Scientist: What is the target, and where does the binder sit on it?

Colleague: It is a TIGR02301 family protein from the Rhizobium/Agrobacterium group. A 79-residue minibinder lays its second and third helices across a mostly helical site, where hydrophobic side chains lie among charged and polar ones. All structures and binding effects here are model predictions, so experiments might show something different.

Scientist: The target sequence is: MAICIAGSFSAFAAHADTLPSVPTGAEMDVAFQGMIYARACDIRYKRPAMIWDSKSVFLKYAREAYSDPQAITEKAFKESQIQTTRAYAKASKEFTVEFCTRLAKLFQQQLGR

The starting binder is: PTKEEVLRAIREVKARLERILNDPKYAPMFPHFAGILEGHIAGLFREFAENPDDPAVRENLQARVKVLNRMIDQAKAAV

Here is the predicted structure of the unmutated complex.
Amino acid sequence: MAICIAGSFSAFAAHADTLPSVPTGAEMDVAFQGMIYARACDIRYKRPAMIWDSKSVFLKYAREAYSDPQAITEKAFKESQIQTTRAYAKASKEFTVEFCTRLAKLFQQQLGR
Amino acid sequence: PTKEEVLRAIREVKARLERILNDPKYAPMFPHFAGILEGHIAGLFREFAENPDDPAVRENLQARVKVLNRMIDQAKAAV
């Protein structure tokens, strides 16, 4: 069950076994990575709405997969913020204005906005 | 679904992702999530190879392919 996302929470969230009645772990893994990227975008470009939207996206999928989706979301959010250091956000080439703008649109679409 | 239908569905979502990753239009977005999606696709092939004769497994794999295709659709719409 290897996951492409670095970080212990990705393994934690993604390795709840795939159940017939839950979405694949892919949505949860992408949502966790989205919280990391949202913090990086906020560090670089002051986009705090992306932080809260990414958390809401994670919660949406957690409600489909976990008995206590609020608790899992708070743990995942805290971990994503800890993992996303200022050094990482500033050194990475991937956090361009264009990427962050597209990511913000993705969050809105995932939230049905 | 039959074994052939499931295997085809997995191959098709893989091919779809590969085409998107080679398309410059999607360069601002898809490469950043490609590893996650590729890992899940590899997992689908692995589970199919381990349990090809179980109809419940085949139904589950088909449903997971549908989720991956939906995620690709959503990401394309964001571009």
């Amino acid at each position: 069950m290897a996951i492409c996302i670095a970080g212990s929470f990705s393994a934690f969230a993604a390795h709840a076994d795939t159940l017939p009645s839950v979405p694949t772990g892919a949505e949860m893994d992408v949502a966790f990575q989205g919280m990391i990227y949202a913090r990086a975008c906020d560090i670089r470009y002051k986009r705090p709405a992306m932080i809260w939207d990414s958390k809401s996206v994670f919660l949406k999928y957690a409600r489909e997969a976990y008995s206590d989706p609020q608790a899992i979301t708070e743990k995942a959010f805290k971990e994503s913020q800890i993992q996303t250091t200022r050094a990482y956000a500033k050194a990475s080439k991937e956090f361009t204005v264009e990427f962050c703008t597209r990511l913000a649109k993705l969050f809105q679409q995932q939230l049905g906005r | 679904p039959t074994k052939e239908e499931v295997l085809r569905a997995i191959r098709e979502v893989k091919a779809r992702l590969e085409r998107i990753l080679n398309d410059p239009k999607y360069a601002p977005m898809f490469p950043h999530f490609a590893g996650i999606l590729e890992g899940h696709i590899a997992g689908l092939f692995r589970e199919f190879a381990e349990n090809p004769d179980d109809p419940a497994v085949r139904e589950n794999l088909q449903a997971r392919v549908k989720v991956l295709n939906r995620m690709i659709d959503q990401a394309k719409a964001a571009v």

How does His32Pro, in the binder's second helix, change affinity?

Colleague: It is predicted to lower it sharply. His32 rests against the target's Tyr37, Glu94 and Phe99, hydrogen bonding to Glu94 and, through its backbone, to Tyr37. With proline, the binder has no reliable placement. This particular interface may be unable to absorb the loss of a polar side chain or a constraint on its backbone.

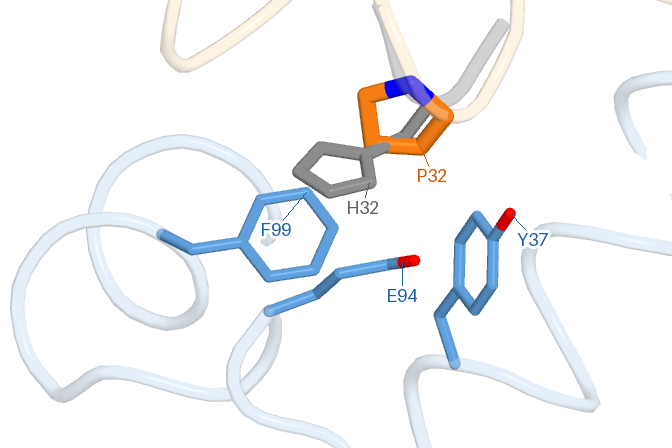
His32Pro with target Tyr37, Glu94 and Phe99, showing the old side chain in gray, the new one in orange and target residues in blue. Here and below, any dashes link polar atoms that lie close in one sampled model; the text goes by what most predictions agree on, which may be fewer bonds.

Scientist: Is Phe33Arg worth synthesizing if I want tighter binding?

Colleague: No, it is expected to bind far worse. Phe33, on the second helix, nestles among the target's Val30, Gln33, Tyr37 and Leu103, and the arginine variant finds no convincing fit. A charge is probably costly to bury in that largely hydrophobic patch.

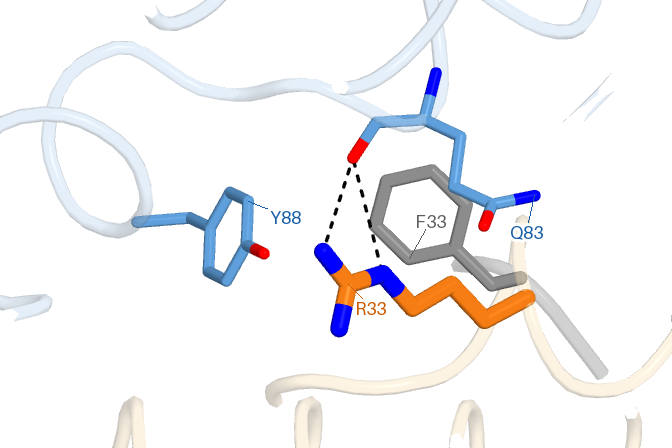
Phe33Arg with target Gln83 and Tyr88, binders overlaid.

Scientist: Is Ile36Ala bad news for binding?

Colleague: Yes, the prediction is very bad news. One helical turn further along, the binder's Ile36 covers the target's Asp29, Val30 and Gln33. With alanine the binding arrangement becomes uncertain, plausibly because a methyl group cannot fill that space.

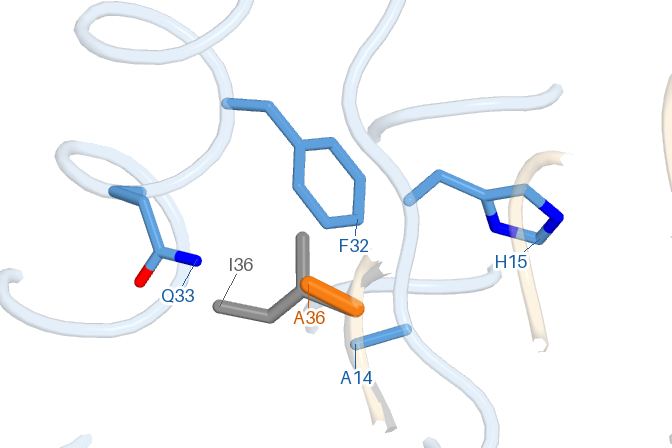
Ile36Ala with target Ala14, His15, Phe32 and Gln33, binders overlaid.

Scientist: What does His40Asn/Ala77Leu do to affinity?

Colleague: It greatly lowers the computed affinity. His40, on the second helix, lies against the target's Gly25 and Ala26 and hydrogen bonds to Asp29. On the third helix, the Ala77 backbone bonds to target Gln109. The double variant has no dependable pose, and the trial cannot say which mutation is responsible.

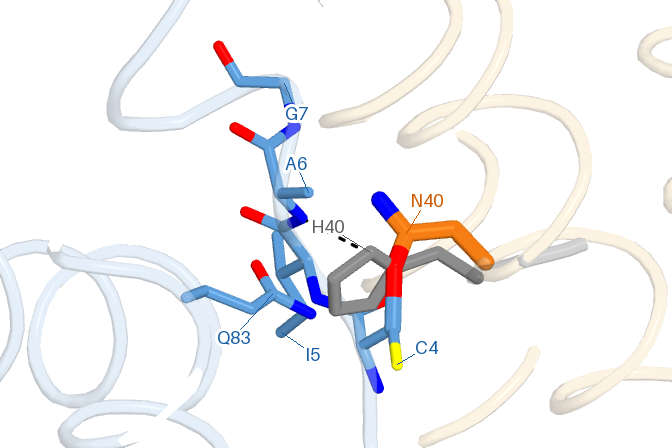
His40Asn with target Cys4, Ile5, Ala6, Gly7 and Gln83, binders overlaid.

Scientist: Is Pro31Arg/Met71Ile worth making?

Colleague: Yes, it is predicted to bind far better, and it becomes the running best. On the third helix, Ile71 covers the same target residues as methionine: Ala26, Glu27 and Val30. On the second, Pro31 has no lasting contact, while Arg31 just grazes target Glu94. The binder's Met29 gains target Leu103 and its Phe33 gains Leu106, while its Pro28 leaves Glu98. A less flexible side chain at 71 or a helix freed of proline might help, but neither mutation can take the credit alone.

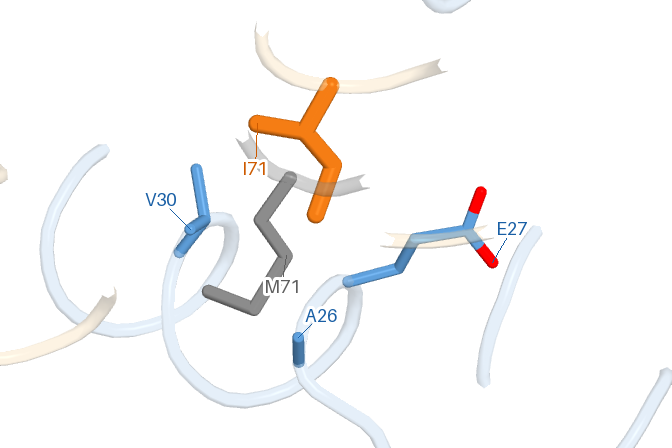
Met71Ile with target Ala26, Glu27 and Val30.

Scientist: On that design, is Ala78Val bad news?

Colleague: No, it is good news for predicted binding, and it is carried forward. Ala78, at the end of the third helix, touches the target's Lys105 and Leu106. Valine keeps both and adds packing and a backbone hydrogen bond with Arg102, so its extra bulk seems to fill available space. The binder also gains a bond from Gln74 to target Gln110, while losing Phe33's contact with Leu106 and a backbone bond from Ala77 to Lys105.

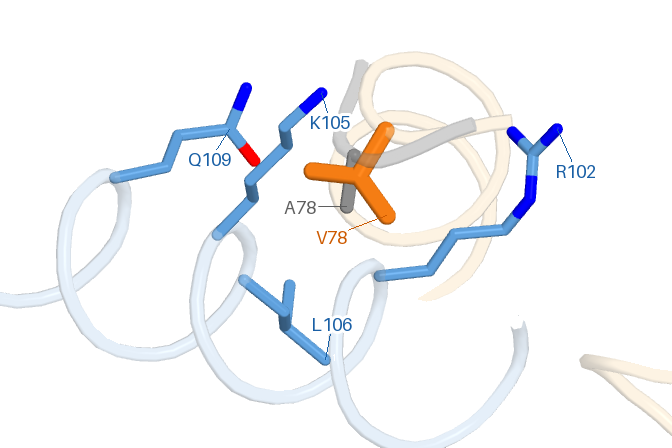
Ala78Val with target Arg102, Lys105, Leu106 and Gln109.

Scientist: How does Ile36Thr/Arg46Leu change affinity?

Colleague: Modelled affinity falls steeply, and the binder sits differently. Its residue 36 leaves the target's Asp29, Val30 and Gln33 and only brushes Lys93. Residue 46, also on the second helix and previously without a stable partner, now meets target Phe99, Arg102 and Leu103. Threonine may weaken the original face while leucine offers a competing one, though their effects are not separated.

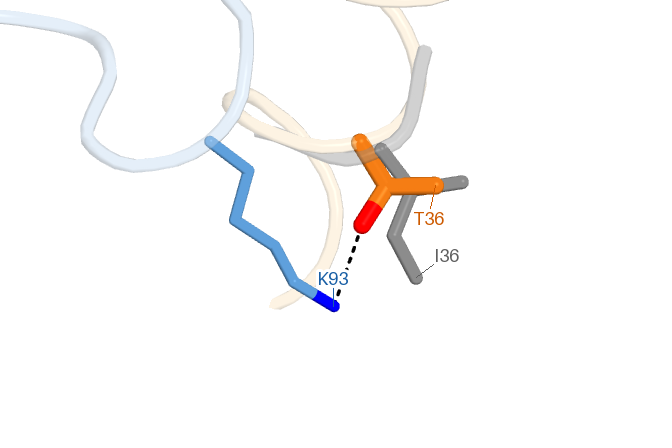
Ile36Thr with target Lys93, binders overlaid.

Scientist: Would Arg31Lys be worth synthesizing?

Colleague: Probably not, as predicted binding looks unchanged. In the running best, Arg31 has no persistent contact, and lysine keeps the charge while only skimming target Glu94. The bond from binder Gln74 to target Gln110 disappears at no evident cost. Arginine stays.

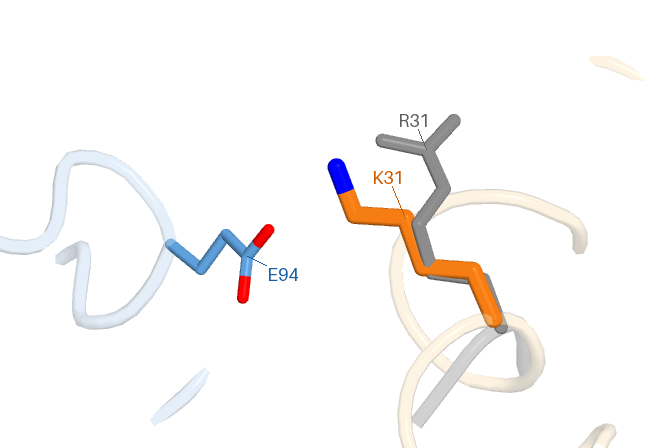
Arg31Lys with target Glu94.

Scientist: Is Arg70Asp bad for binding?

Colleague: Yes, the predicted loss is large. Arg70, on the third helix, forms a salt bridge with the target's Glu27. Aspartate holds no contact there, and binder Ile36 also slips off target Val30. The likely cause is that an attraction gives way to a short, acidic side chain facing another acid.

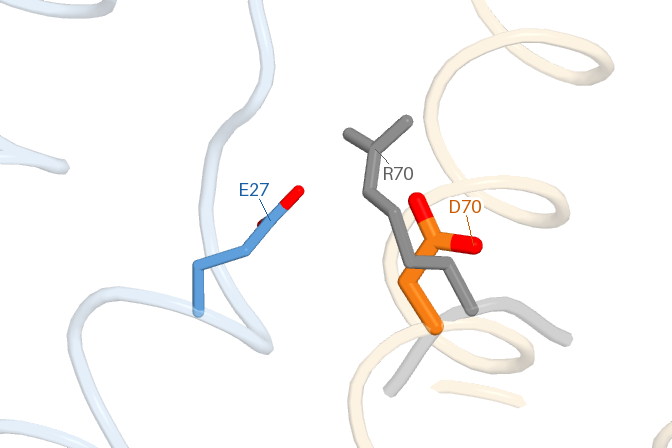
Arg70Asp with target Glu27.

Scientist: What happens to affinity with Ile36Phe?

Colleague: It is expected to drop sharply. Isoleucine's fit against the target's Asp29, Val30 and Gln33 gives way to an ill-defined complex. Hydrophobicity alone is apparently insufficient: alanine seems too small, and an aromatic ring too bulky.

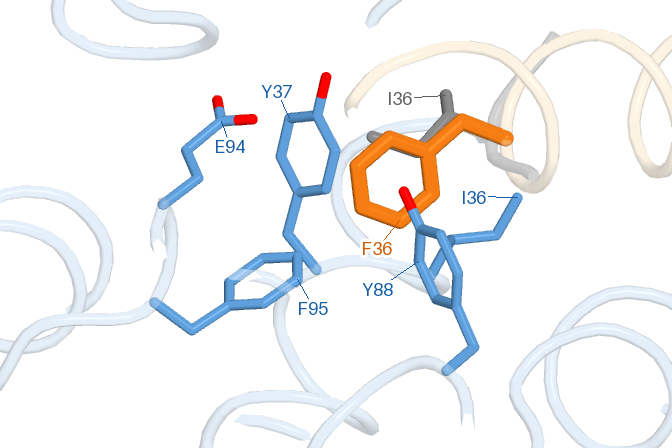
Binder Ile36Phe with the target's own Ile36, Tyr37, Tyr88, Glu94 and Phe95, binders overlaid.

Scientist: Should I make Val79Tyr for tighter binding?

Colleague: Probably not, since computed binding is about the same. Val79, the binder's terminal residue, leans on target Arg102 and makes a backbone hydrogen bond to it. Tyrosine keeps the packing without that bond, and binder Gln74 loses its bond to Gln110. The ring finds no new partner, and valine stays.

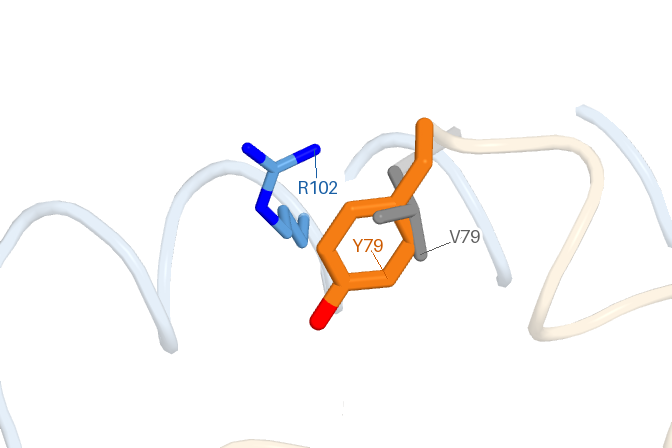
Val79Tyr with target Arg102.

Scientist: Is Ile36Gln bad news?

Colleague: Yes, predicted binding is far worse. In place of isoleucine's packing against target Asp29, Val30 and Gln33, there is no trustworthy pose. A flexible side chain with a polar amide is presumably a poor substitute for a compact hydrocarbon here.

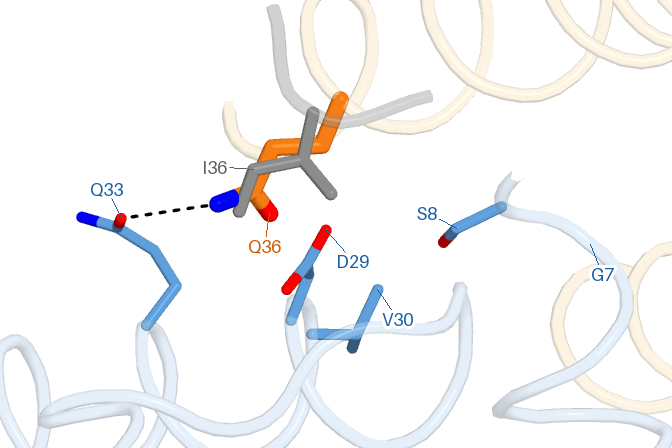
Ile36Gln with target Gly7, Ser8, Asp29, Val30 and Gln33.

Scientist: How does His32Pro change affinity when made on the running best?

Colleague: It raises predicted affinity, and it is kept. Proline gives up histidine's hydrogen bond to the backbone of target Glu94, but retains the packing against Tyr37, Glu94 and Phe99 and the backbone bond to Tyr37. Binder Phe33 gains target Phe99, while binder Ile36 loses Val30. Proline's nonpolar ring may suit these aromatic neighbours. Since the same mutation fares far worse in the starting design, its benefit seems to depend on some combination of Arg31, Ile71 and Val78. It no longer follows another proline, for instance, but the contacts do not settle the cause.

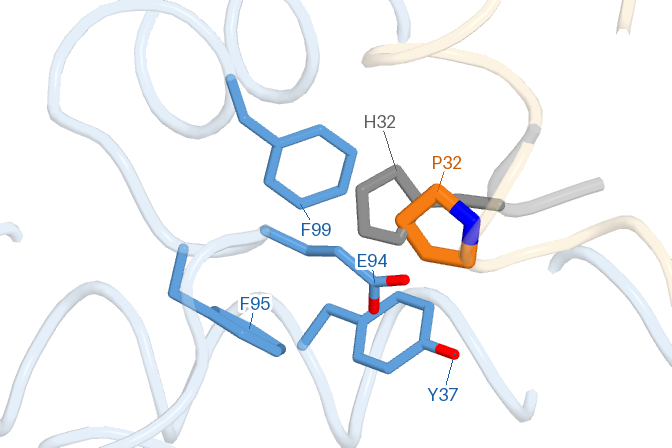
His32Pro with target Tyr37, Glu94, Phe95 and Phe99.

Scientist: Is Met29Phe/Ala42Glu worth synthesizing?

Colleague: Probably not; modelled binding looks unchanged, so neither is kept. Both lie on the second helix. Phe29 covers the target's Phe99, Arg102, Leu103 and Leu106 just as methionine does, and residue 42 has no regular partner in either form.

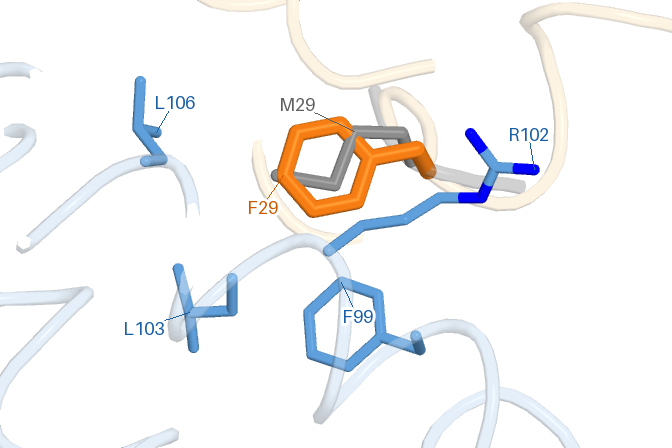
Met29Phe with target Phe99, Arg102, Leu103 and Leu106.

Scientist: Is Arg64Gln bad news for the binder?

Colleague: No, it is predicted to be neither good nor bad. Arg64, on the third helix, touches target Thr24 in the starting design, but has no stable contact in the running best. Glutamine has none either, and is not adopted.

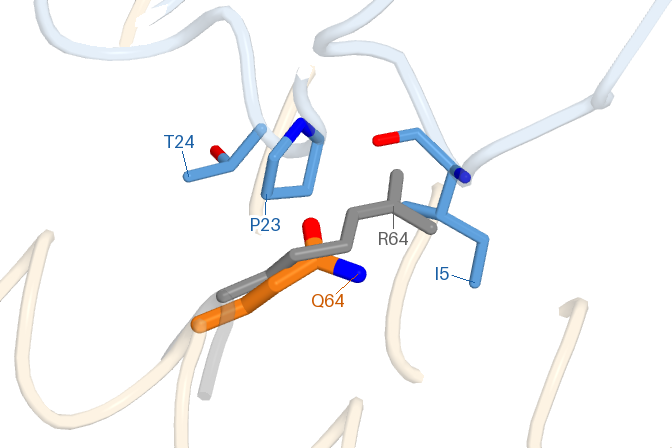
Arg64Gln with target Ile5, Pro23 and Thr24.

Scientist: How does Arg46Met affect affinity?

Colleague: It is expected to leave it about the same, so arginine remains. Neither side chain consistently reaches the target. That hints that threonine is the main problem in Ile36Thr/Arg46Leu, although methionine need not behave like leucine.

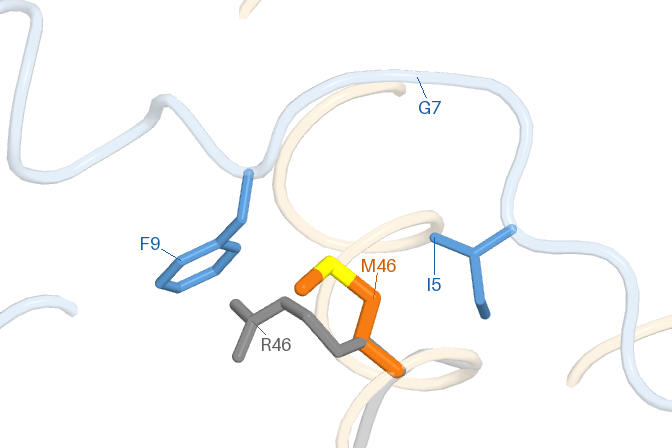
Arg46Met with target Ile5, Gly7 and Phe9, binders overlaid.

Scientist: Is Val67Leu/Val79Gln worth making?

Colleague: No, it is predicted to bind far worse. Val67, on the third helix, sits against target Glu27, and the Val79 backbone bonds to target Arg102. The variant cannot be placed with confidence. Leucine might crowd the Glu27 contact, but glutamine could also contribute.

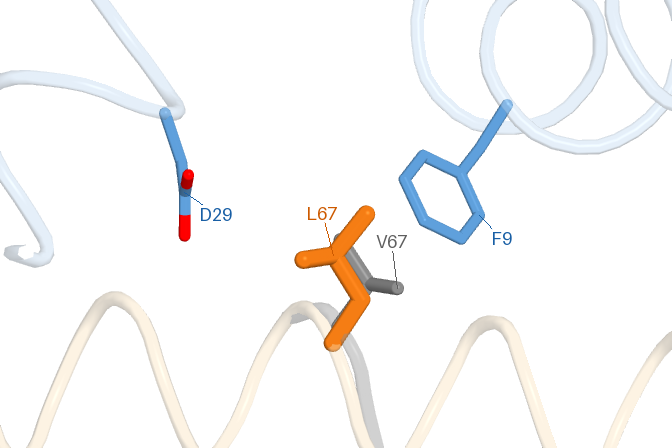
Val67Leu with target Phe9 and Asp29, binders overlaid.

Scientist: Is Val79Glu bad news?

Colleague: Yes, computed binding is worse. The backbone bond to target Arg102 goes, and glutamate only brushes Lys105. New backbone bonds from binder Lys25 to target Arg102 and from binder Gln74 to target Gln109 apparently do not compensate. No salt bridge forms despite the basic neighbours. Tyrosine loses the same bond without penalty in an earlier design, so the contacts do not fully explain the decline.

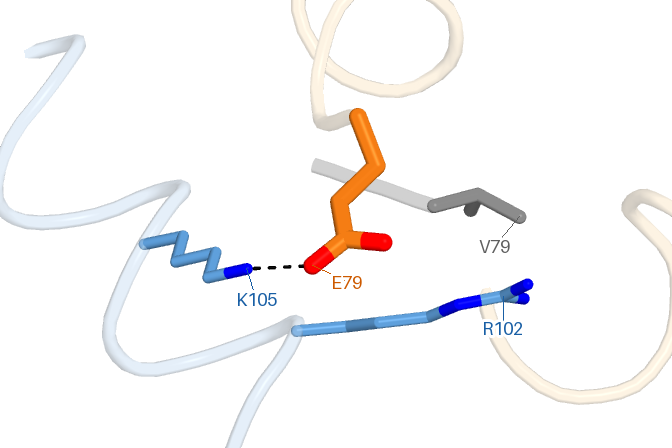
Val79Glu with target Arg102 and Lys105.

Scientist: How does Met29Phe/Ile36Leu change affinity?

Colleague: Predicted affinity is about unchanged, and the pair is not kept. Phe29 again matches methionine's contacts. Leu36 holds the target's Asp29 and Gln33 and regains Val30, while binder Phe33 loses Leu103. Leucine is probably tolerated because it resembles isoleucine in size and hydrophobicity.

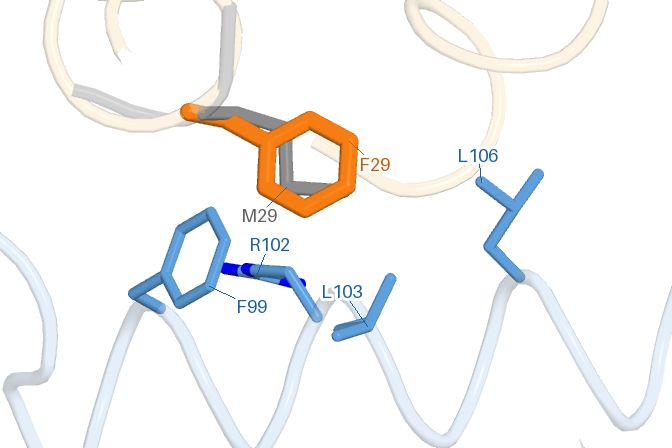
Met29Phe with target Phe99, Arg102, Leu103 and Leu106.

Scientist: Which design is best overall?

Colleague: The one carrying Pro31Arg/His32Pro/Met71Ile/Ala78Val. It is predicted to bind far better than the start, with a confidently modelled interface. Its sequence is: PTKEEVLRAIREVKARLERILNDPKYAPMFRPFAGILEGHIAGLFREFAENPDDPAVRENLQARVKVLNRIIDQAKAVV

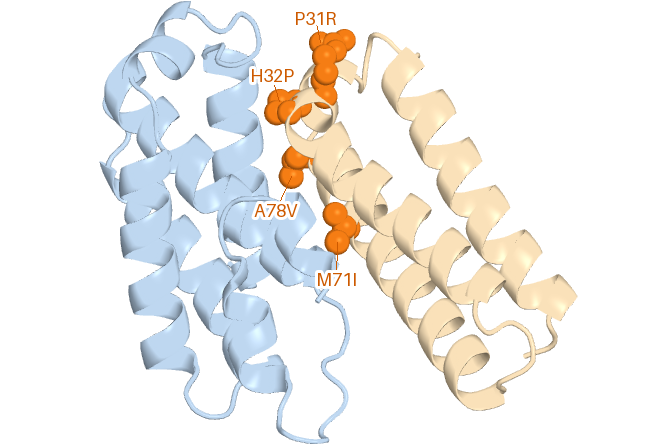
The whole final complex, with the target pale blue, the binder pale orange and side chains that differ from the start as orange spheres.

Scientist: So what does this target want from a binder?

Colleague: The predictions favor a closely fitted hydrophobic face on two helices. On the binder's second helix, that means methionine or phenylalanine at 29 against target Phe99, Leu103 and Leu106, Phe33 beside target Val30 and Tyr37, and a medium-sized aliphatic residue at 36. Proline at 32 is favored only with the other retained mutations present. His40 keeps its bond to target Asp29, though no trial isolates it.

On the third helix, they favor a positive charge at 70 for target Glu27, and valine over alanine at 78 for target Arg102, Lys105 and Leu106. The branched Val67 and Ile71 complete that face, with evidence only from paired mutations. Binder positions 31, 42, 46 and 64 offer some freedom.

The predictions argue against arginine at 33, a tiny, polar or aromatic side chain at 36, and acidic residues at 70 or 79.